Antibody mutations at the surface of a ChrR-like cupin

The surface covered by this antibody Fv lay mostly on the loops of its target, a ChrR-like cupin domain-containing protein. It offered exposed backbone, a few hydrophobic side chains and several positive charges. All structures and binding effects described here were computed predictions, not experimental measurements.

Target sequence: MEKQVTRTSEMNWKPLIEEGVKTDGIYVKILCFDPAANRTTAFLLKFEAGASYPLHSHPAGEEIFVLEGEVRSGKDELKKGDYLYMPPGSTHSVFSKTGCILLFRVPEEVVILK

Starting design: VH: QVQLQESGPGLVKPSETLSLTCTVSGFSVKDYFWHWVRQAPGKGLEWLGVIANGGLTKYNTPFTSRLTISVDTSKNQFSLKLSSVTAADTAVYYCARMDHDVIDHWGQGTLVTVSS VL: EIVLTQSPDFQSVTPKEKVTITCRASQSVSTSLHWYQQKPDQSPKLLIKHADELESGIPSRFSGSGSGTDFTLTINSLEAEDAATYYCQQVYYLPLTFGQGTKLEIK

The predicted pose of the binder on its target:
Amino acid sequence: MEKQVTRTSEMNWKPLIEEGVKTDGIYVKILCFDPAANRTTAFLLKFEAGASYPLHSHPAGEEIFVLEGEVRSGKDELKKGDYLYMPPGSTHSVFSKTGCILLFRVPEEVVILK
Amino acid sequence: QVQLQESGPGLVKPSETLSLTCTVSGFSVKDYFWHWVRQAPGKGLEWLGVIANGGLTKYNTPFTSRLTISVDTSKNQFSLKLSSVTAADTAVYYCARMDHDVIDHWGQGTLVTVSS
Amino acid sequence: EIVLTQSPDFQSVTPKEKVTITCRASQSVSTSLHWYQQKPDQSPKLLIKHADELESGIPSRFSGSGSGTDFTLTINSLEAEDAATYYCQQVYYLPLTFGQGTKLEIK
Repeated sequence: MEKQVTRTSEMNWKPLIEEGVKTDGIYVKILCFDPAANRTTAFLLKFEAGASYPLHSHPAGEEIFVLEGEVRSGKDELKKGDYLYMPPGSTHSVFSKTGCILLFRVPEEVVILK
Repeated sequence: QVQLQESGPGLVKPSETLSLTCTVSGFSVKDYFWHWVRQAPGKGLEWLGVIANGGLTKYNTPFTSRLTISVDTSKNQFSLKLSSVTAADTAVYYCARMDHDVIDHWGQGTLVTVSS
Repeated sequence: EIVLTQSPDFQSVTPKEKVTITCRASQSVSTSLHWYQQKPDQSPKLLIKHADELESGIPSRFSGSGSGTDFTLTINSLEAEDAATYYCQQVYYLPLTFGQGTKLEIK
């Protein structure tokens, strides 16, 4: 992969659409694409207040950084500046009571209940 | 108030398909994840599978070839079909609601006996 | 698959005693472990979520602790109505799995 610069202030949020799940109130901005794997490796998610992302699996792990607001993953409440690592194969769901913006890095495509 | 109710035949012949329906009241089936769990007589709990709020399913490994979980949002129901049953499939079958990552509500359970 | 091993399998206990039930996971499940109570001929009932969070409506004599691989359910002053089978469940990895159960009886 080569150096990539993505200027997110110049992008529009798009509704997150994933096969077989409801992702109402969740929007995405794509940050980084791996052309060799033909897949997105980093992205932003924006959660409206009360939005949740359902239980999902991280085949190669997942990194989450909270850019704005707050989010809950299982027992853990995370706020701006907090970092979450989910190891390969693990699952969690993600919920934001008041809304948030999260940075995601995922080496492989996230699989709902893999 | 939240209620889950399993329904279906209590007796199924070997090699046939076990079919159960869970009727949900108090909330919409499209807003949560829904599980089937069973318990053979005198035994512990065994997770069978789950259907996500958009219809995606995952099944426990021994059941991947025989189990189908589906949802009917118009009836606020979800269902289980387990094909090619044997006596080993005799159990109490529970439907259950998952809120985020916690199963927080269970049906009353229904006994299904596999016998000739 | 994550194996959850509970200890003991069975315990006969006197009312008002403290009861401790353990659940050991074959590998770390972080705090993604829940406890259920099942009375005879009833469906399971959620007691403790995320290792140590008491579910609403559950008596405060119940508590949970642990993280990673070792978890404990404690009943601080046992009551007769607590005679039941107790299960731990992990939701950190698929397939979701339950412990084999711990049956408590009243002496």

Antibody residues are labelled HC for the heavy chain or LC for the light chain, and unlabelled residues belong to the target. Numbering runs sequentially along each chain and follows no antibody scheme.

At the start, CDR-H2 hydrogen-bonded to the backbone of Gly20 and Lys22. HC Phe33 and HC Met98 lay against Leu55, and HC His100 against Phe95. CDR-L3 ran beside Gly89, Ser90 and Thr91, while LC Asp52 and LC Glu53 formed salt bridges with Lys75 and Arg72, respectively. Each step was made on the best design so far and compared with it.

The first step was HC V50W, and scoring it suggested better binding to the target. The valine in CDR-H2 had touched Leu113, whereas the tryptophan rested on Leu55. A broad indole ring can cover much of a leucine side chain, so improved hydrophobic packing was a plausible reason. The mutation was carried forward.

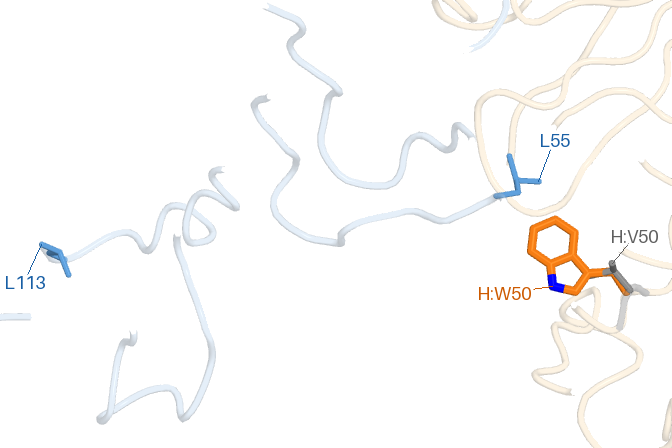
HC V50W is shown with Leu55 and Leu113, with the old side chain in gray, the new one in orange and target residues in blue. The close-ups each come from a single predicted structure, whose polar contacts are dashed; some don't hold up in repeat predictions, and the text doesn't count them.

As far as binding the target went, HC H100Y/D101T was predicted to be strongly detrimental. In CDR-H3, HC His100 had leaned on Phe95, and HC Asp101 had only grazed Leu55, Gly74 and Ser93. The mutant could not be placed reliably on the target, so there were no new contacts to explain the loss or assign it to either mutation. Both were dropped.

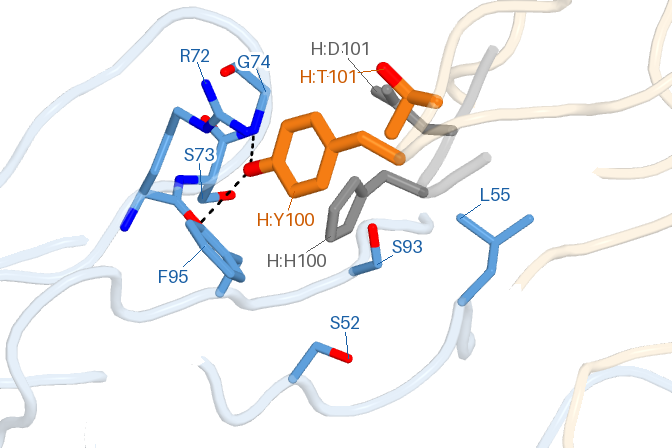
HC H100Y/D101T is shown among target residues including Leu55, Gly74, Ser93 and Phe95.

With HC K30Y/LC H50W made, binding was expected to be comparable. In CDR-H1, the tyrosine settled against Lys22, which the similarly charged lysine had hardly reached. In CDR-L2, the tryptophan covered Gly74 and Lys75 as the histidine had. Elsewhere, HC Asp101 gained hydrogen bonds to Ser93 and LC Tyr92 lost contact with Met86. These changes brought no net advantage, and the pair was not kept.

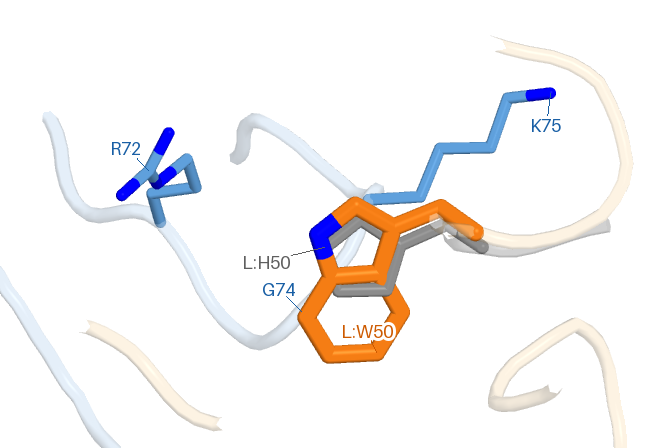
LC H50W is shown beside target Arg72, Gly74 and Lys75.

The predicted effect of HC F33Y/LC Y92F was that binding got neither stronger nor weaker. HC Tyr33, in CDR-H1, kept the contacts with Pro54 and Leu55 and added a hydrogen bond to the Leu55 backbone. LC Phe92, in CDR-L3, still met Met86, Pro87 and Ser90 and bonded to Thr91 through its backbone, so these contacts apparently did not need a hydroxyl. The best design so far stayed unchanged.

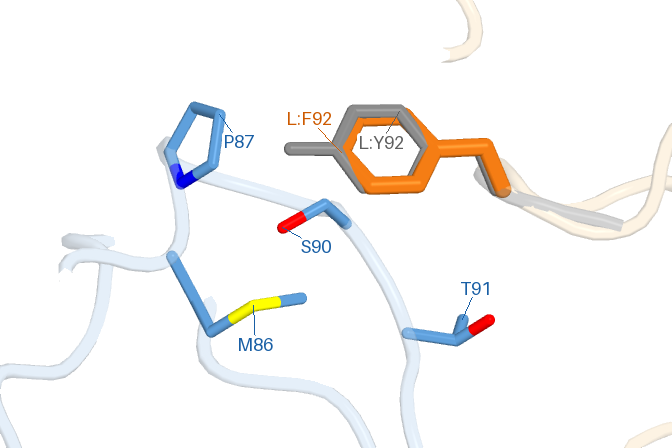
LC Y92F is shown with target Met86, Pro87, Ser90 and Thr91.

Scoring HC F33Y/N53S suggested poorer predicted binding. HC Tyr33 made the same contacts as in the previous step. In CDR-H2, HC Ser53 still touched Lys22 but lacked the asparagine's hydrogen bond to its backbone, and HC Gly55 lost its bond to Gly20. The shorter serine was therefore the likelier cause, although it was never tried alone. Neither mutation was retained.

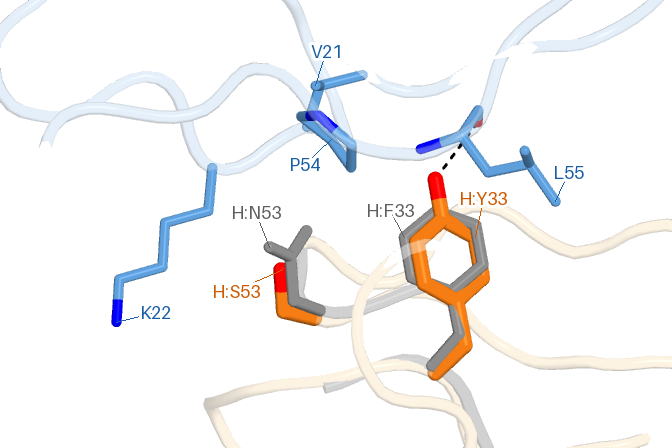
HC F33Y/N53S is shown with target Val21, Lys22, Pro54 and Leu55.

For binding to the target, HC K30S/L56A was computed to be beneficial. HC Ser30 formed a hydrogen bond from its backbone to Lys22, which the lysine had only brushed. HC Ala56, in CDR-H2, gave up the leucine's contact with Val21 but kept both the packing and the backbone bond at Gly20. Relief of charge repulsion may have helped, although the earlier pair containing HC K30Y had removed that charge without a gain. Smaller side chains may also have fitted this target loop more easily. Both mutations were carried forward, with their separate contributions unknown.

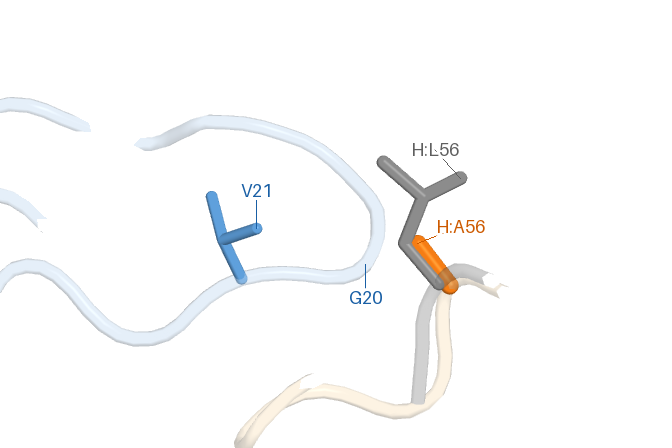
HC L56A is shown next to target Gly20 and Val21.

When HC F33V was made, modelled binding remained comparable. The phenyl ring had covered Pro54 and Leu55, whereas the valine scarcely reached Pro54, and LC Leu94 picked up a contact with Thr91. The ring seemed dispensable, perhaps because HC Trp50 and HC Met98 also covered Leu55. With no gain from the change, the phenylalanine stayed.

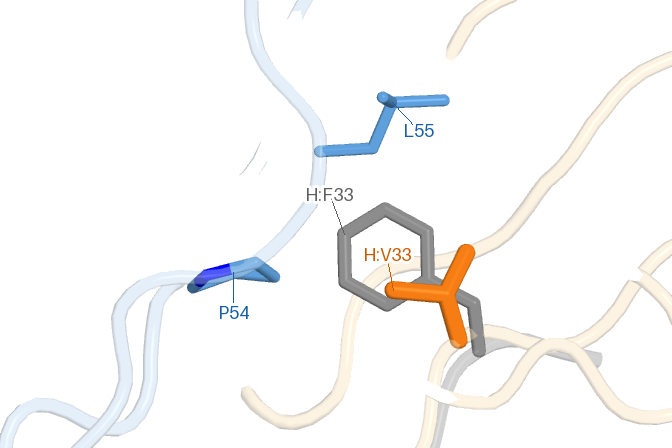
HC F33V is shown with target Pro54 and Leu55.

The expected effect of HC H100D/LC Y92W was weaker binding. HC Asp100 exchanged the histidine's contact with Phe95 for a hydrogen bond to Ser93. LC Trp92 kept the tyrosine's contacts with Ser90 and Thr91 and also reached Met86 and Pro87, which the tyrosine did not in the best design so far. Nearby, HC Asp101 met Leu55 and LC His50 left Gly74. Placing a charge by the nonpolar Phe95 ring may have cost more than the new contacts returned, but the pair did not isolate that effect. It was set aside.

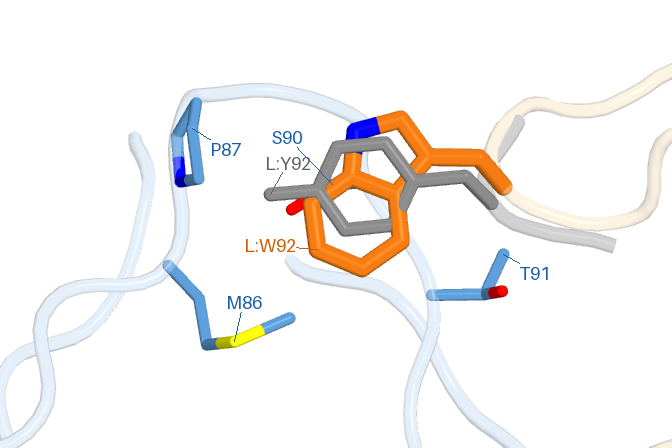
LC Y92W is shown with target Met86, Pro87, Ser90 and Thr91.

Scoring HC A56S gave a prediction of unchanged binding. The serine preserved the alanine's contacts with Gly20 and added another hydrogen bond to that residue's backbone. A hydroxyl must give up bonds to water to make such a bond, which may explain the even trade. The alanine was kept.

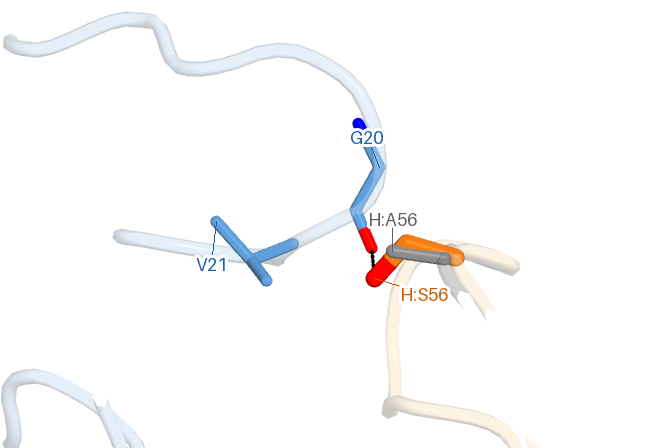
HC A56S is shown beside target Gly20 and Val21.

As far as predicted binding went, LC Y92N/Y93L was severely detrimental. The two CDR-L3 tyrosines had together covered Gly89 and Ser90, with the backbone of LC Tyr92 bonded to Thr91. No trustworthy arrangement of the mutant complex emerged, so its contacts could not be read. Losing both rings may have removed a surface on which the target loop rested. The tyrosines stayed.

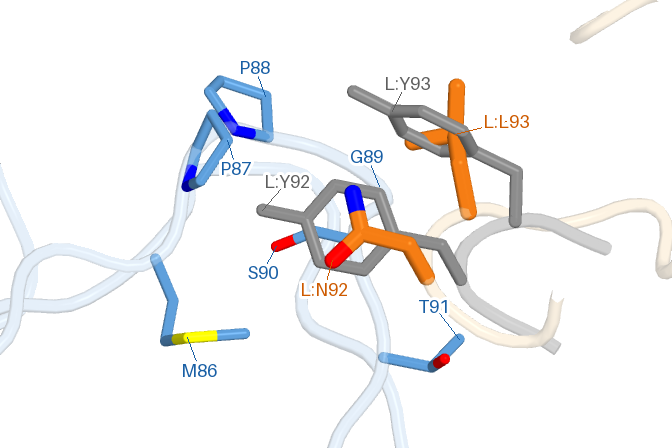
LC Y92N/Y93L is shown along the target stretch from Met86 to Thr91.

With HC H100L/LC V91I in place, binding was predicted to be better. HC Leu100 maintained the contact with Phe95 and also lay against Ser93. LC Ile91, in CDR-L3, kept the valine's backbone hydrogen bond to Thr91 and, being one carbon larger, reached Leu55. Both added nonpolar packing, and either could have supplied the gain. The pair joined the best design so far.

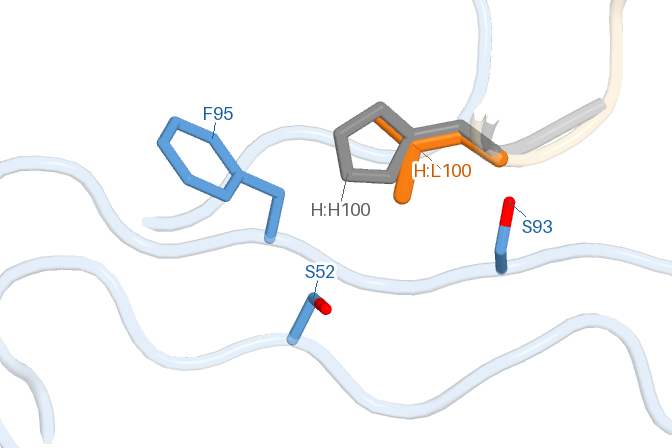
HC H100L is shown with target Ser52, Ser93 and Phe95.

The computed effect of HC L100T/LC I91Q was that binding got much weaker. The shorter threonine lost Phe95 and only skimmed Leu55 and Ser93. The glutamine retained the isoleucine's contacts with Leu55 and Thr91, but brought a polar amide to a hydrophobic spot. Lost packing and the cost of burying that amide were both plausible causes. The leucine and isoleucine were retained.

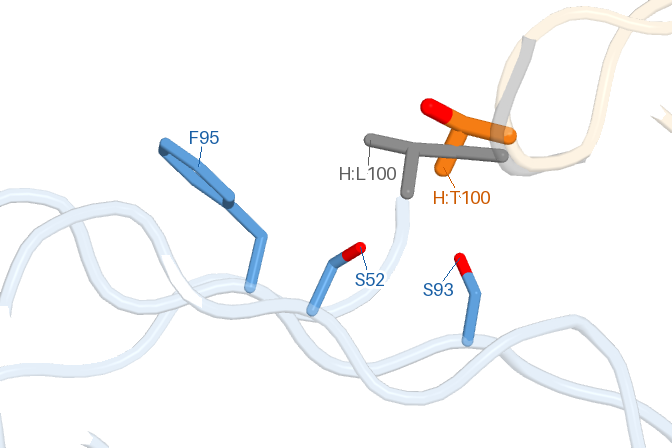
HC L100T is shown with target Ser52, Ser93 and Phe95.

Scoring HC G55N pointed to poorer modelled binding. This CDR-H2 glycine had bonded backbone to backbone with Gly20, which the asparagine hardly touched. Hydrogen bonds from HC Ser30 and HC Asn53 to Lys22, and from HC Gly54 to Gly20, also disappeared. New contacts of HC Trp50 with Leu113, and of HC Ala56 and HC Lys58 with Lys114, did not compensate. Glycine permits backbone angles that most residues resist, so the mutation may have shifted the whole turn. It was dropped.

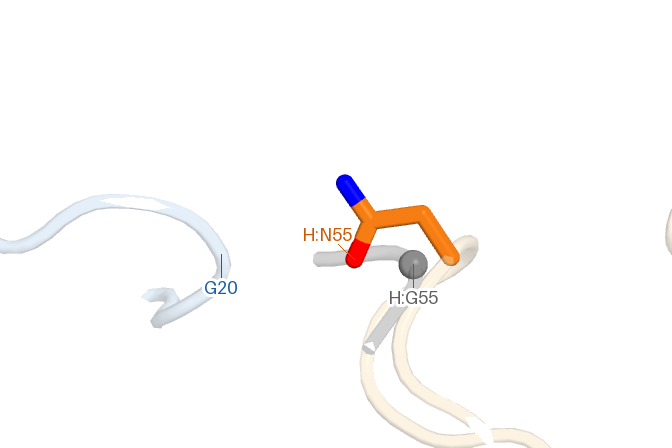
HC G55N is shown next to target Gly20.

For binding to the target, HC G54Y/LC H50Y was predicted to be detrimental. HC Tyr54 spread over Gly20, Val21 and Lys22 but lost the glycine's backbone bond to Gly20. The bonds from HC Gly55 to Gly20 and HC Ser30 to Lys22 went too, while HC Asp101 gained contact with Leu55. LC Tyr50 met Gly74 and Lys75 just as the histidine had, so suspicion fell on the CDR-H2 change, without proof. Neither mutation was kept.

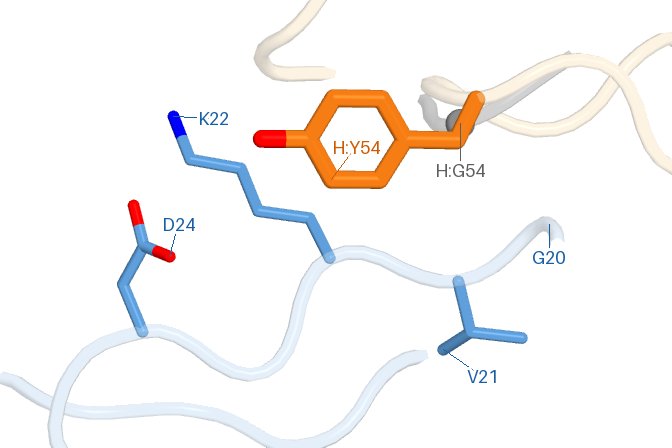
HC G54Y is shown with target Gly20, Val21, Lys22 and Asp24.

Once LC Y93K was made, binding was expected to be poorer. The lysine touched Gly89 and Ser90 as the tyrosine had, but neighbouring LC Tyr92 lost contact with Met86. The contacts explained little, though a flexible, charged chain may have supported this loop less well than a flat ring. The tyrosine remained.

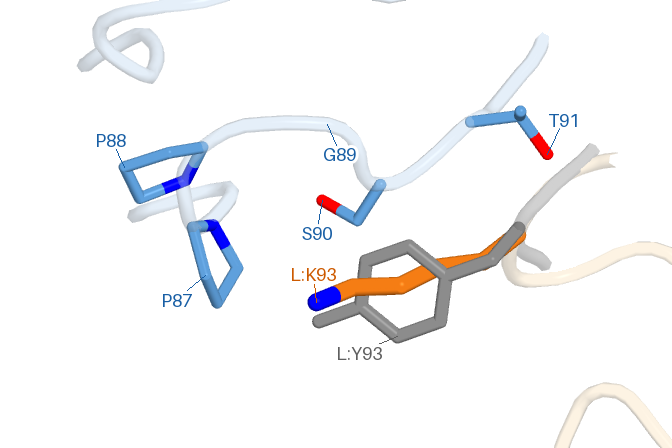
LC Y93K is shown along the target loop from Pro87 to Thr91.

The predicted effect of LC E53D was that binding became neither stronger nor weaker. The CDR-L2 glutamate had formed a salt bridge with Arg72, whereas the shorter aspartate held no lasting contact with the target. That bridge apparently contributed little, as is common for charge pairs that water can reach. The mutation was not carried forward.

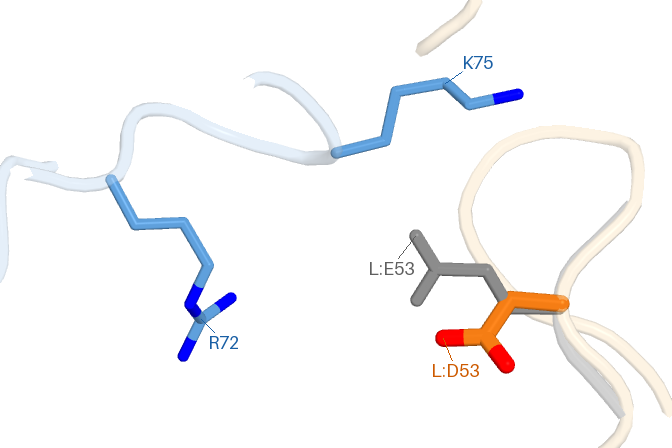
LC E53D is shown with target Arg72 and Lys75.

The best design overall carried HC K30S/V50W/L56A/H100L and LC V91I. It was predicted to bind far better than the start, and its interface, which included a salt bridge from HC Asp31 to Lys22, was modelled with confidence.

Final design: VH: QVQLQESGPGLVKPSETLSLTCTVSGFSVSDYFWHWVRQAPGKGLEWLGWIANGGATKYNTPFTSRLTISVDTSKNQFSLKLSSVTAADTAVYYCARMDLDVIDHWGQGTLVTVSS VL: EIVLTQSPDFQSVTPKEKVTITCRASQSVSTSLHWYQQKPDQSPKLLIKHADELESGIPSRFSGSGSGTDFTLTINSLEAEDAATYYCQQIYYLPLTFGQGTKLEIK

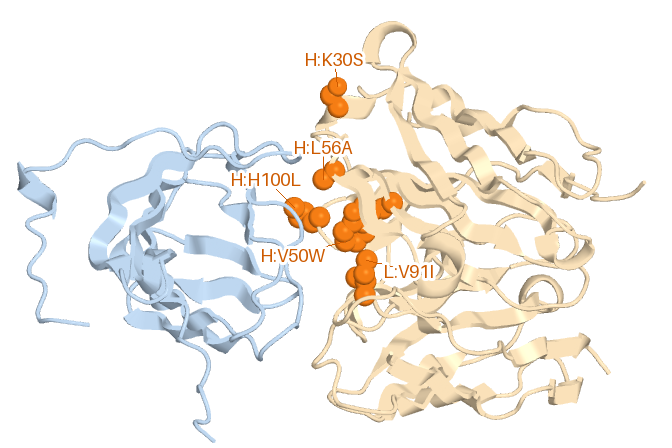
The whole final complex is shown with the target in pale blue, the antibody in pale orange and the side chains that differ from the start as orange spheres.

Against this target, the predictions favored hydrophobic cover for Leu55 and Phe95, with tryptophan at HC 50 and the pairing of leucine at HC 100 with isoleucine at LC 91. Along Gly20 to Lys22, they favored a compact surface that preserved backbone hydrogen bonds: asparagine at HC 53, glycines at HC 54 and HC 55, and small residues at HC 30 and HC 56. Beside Gly89 to Thr91, they favored tyrosine or phenylalanine at LC 92 and tyrosine at LC 93. The ring at HC 33 and the salt bridge from LC 53 could each be given up at little predicted cost. The designs to avoid were those that put short polar residues near Phe95, added side chains to the CDR-H2 glycines or stripped the aromatic rings from CDR-L3.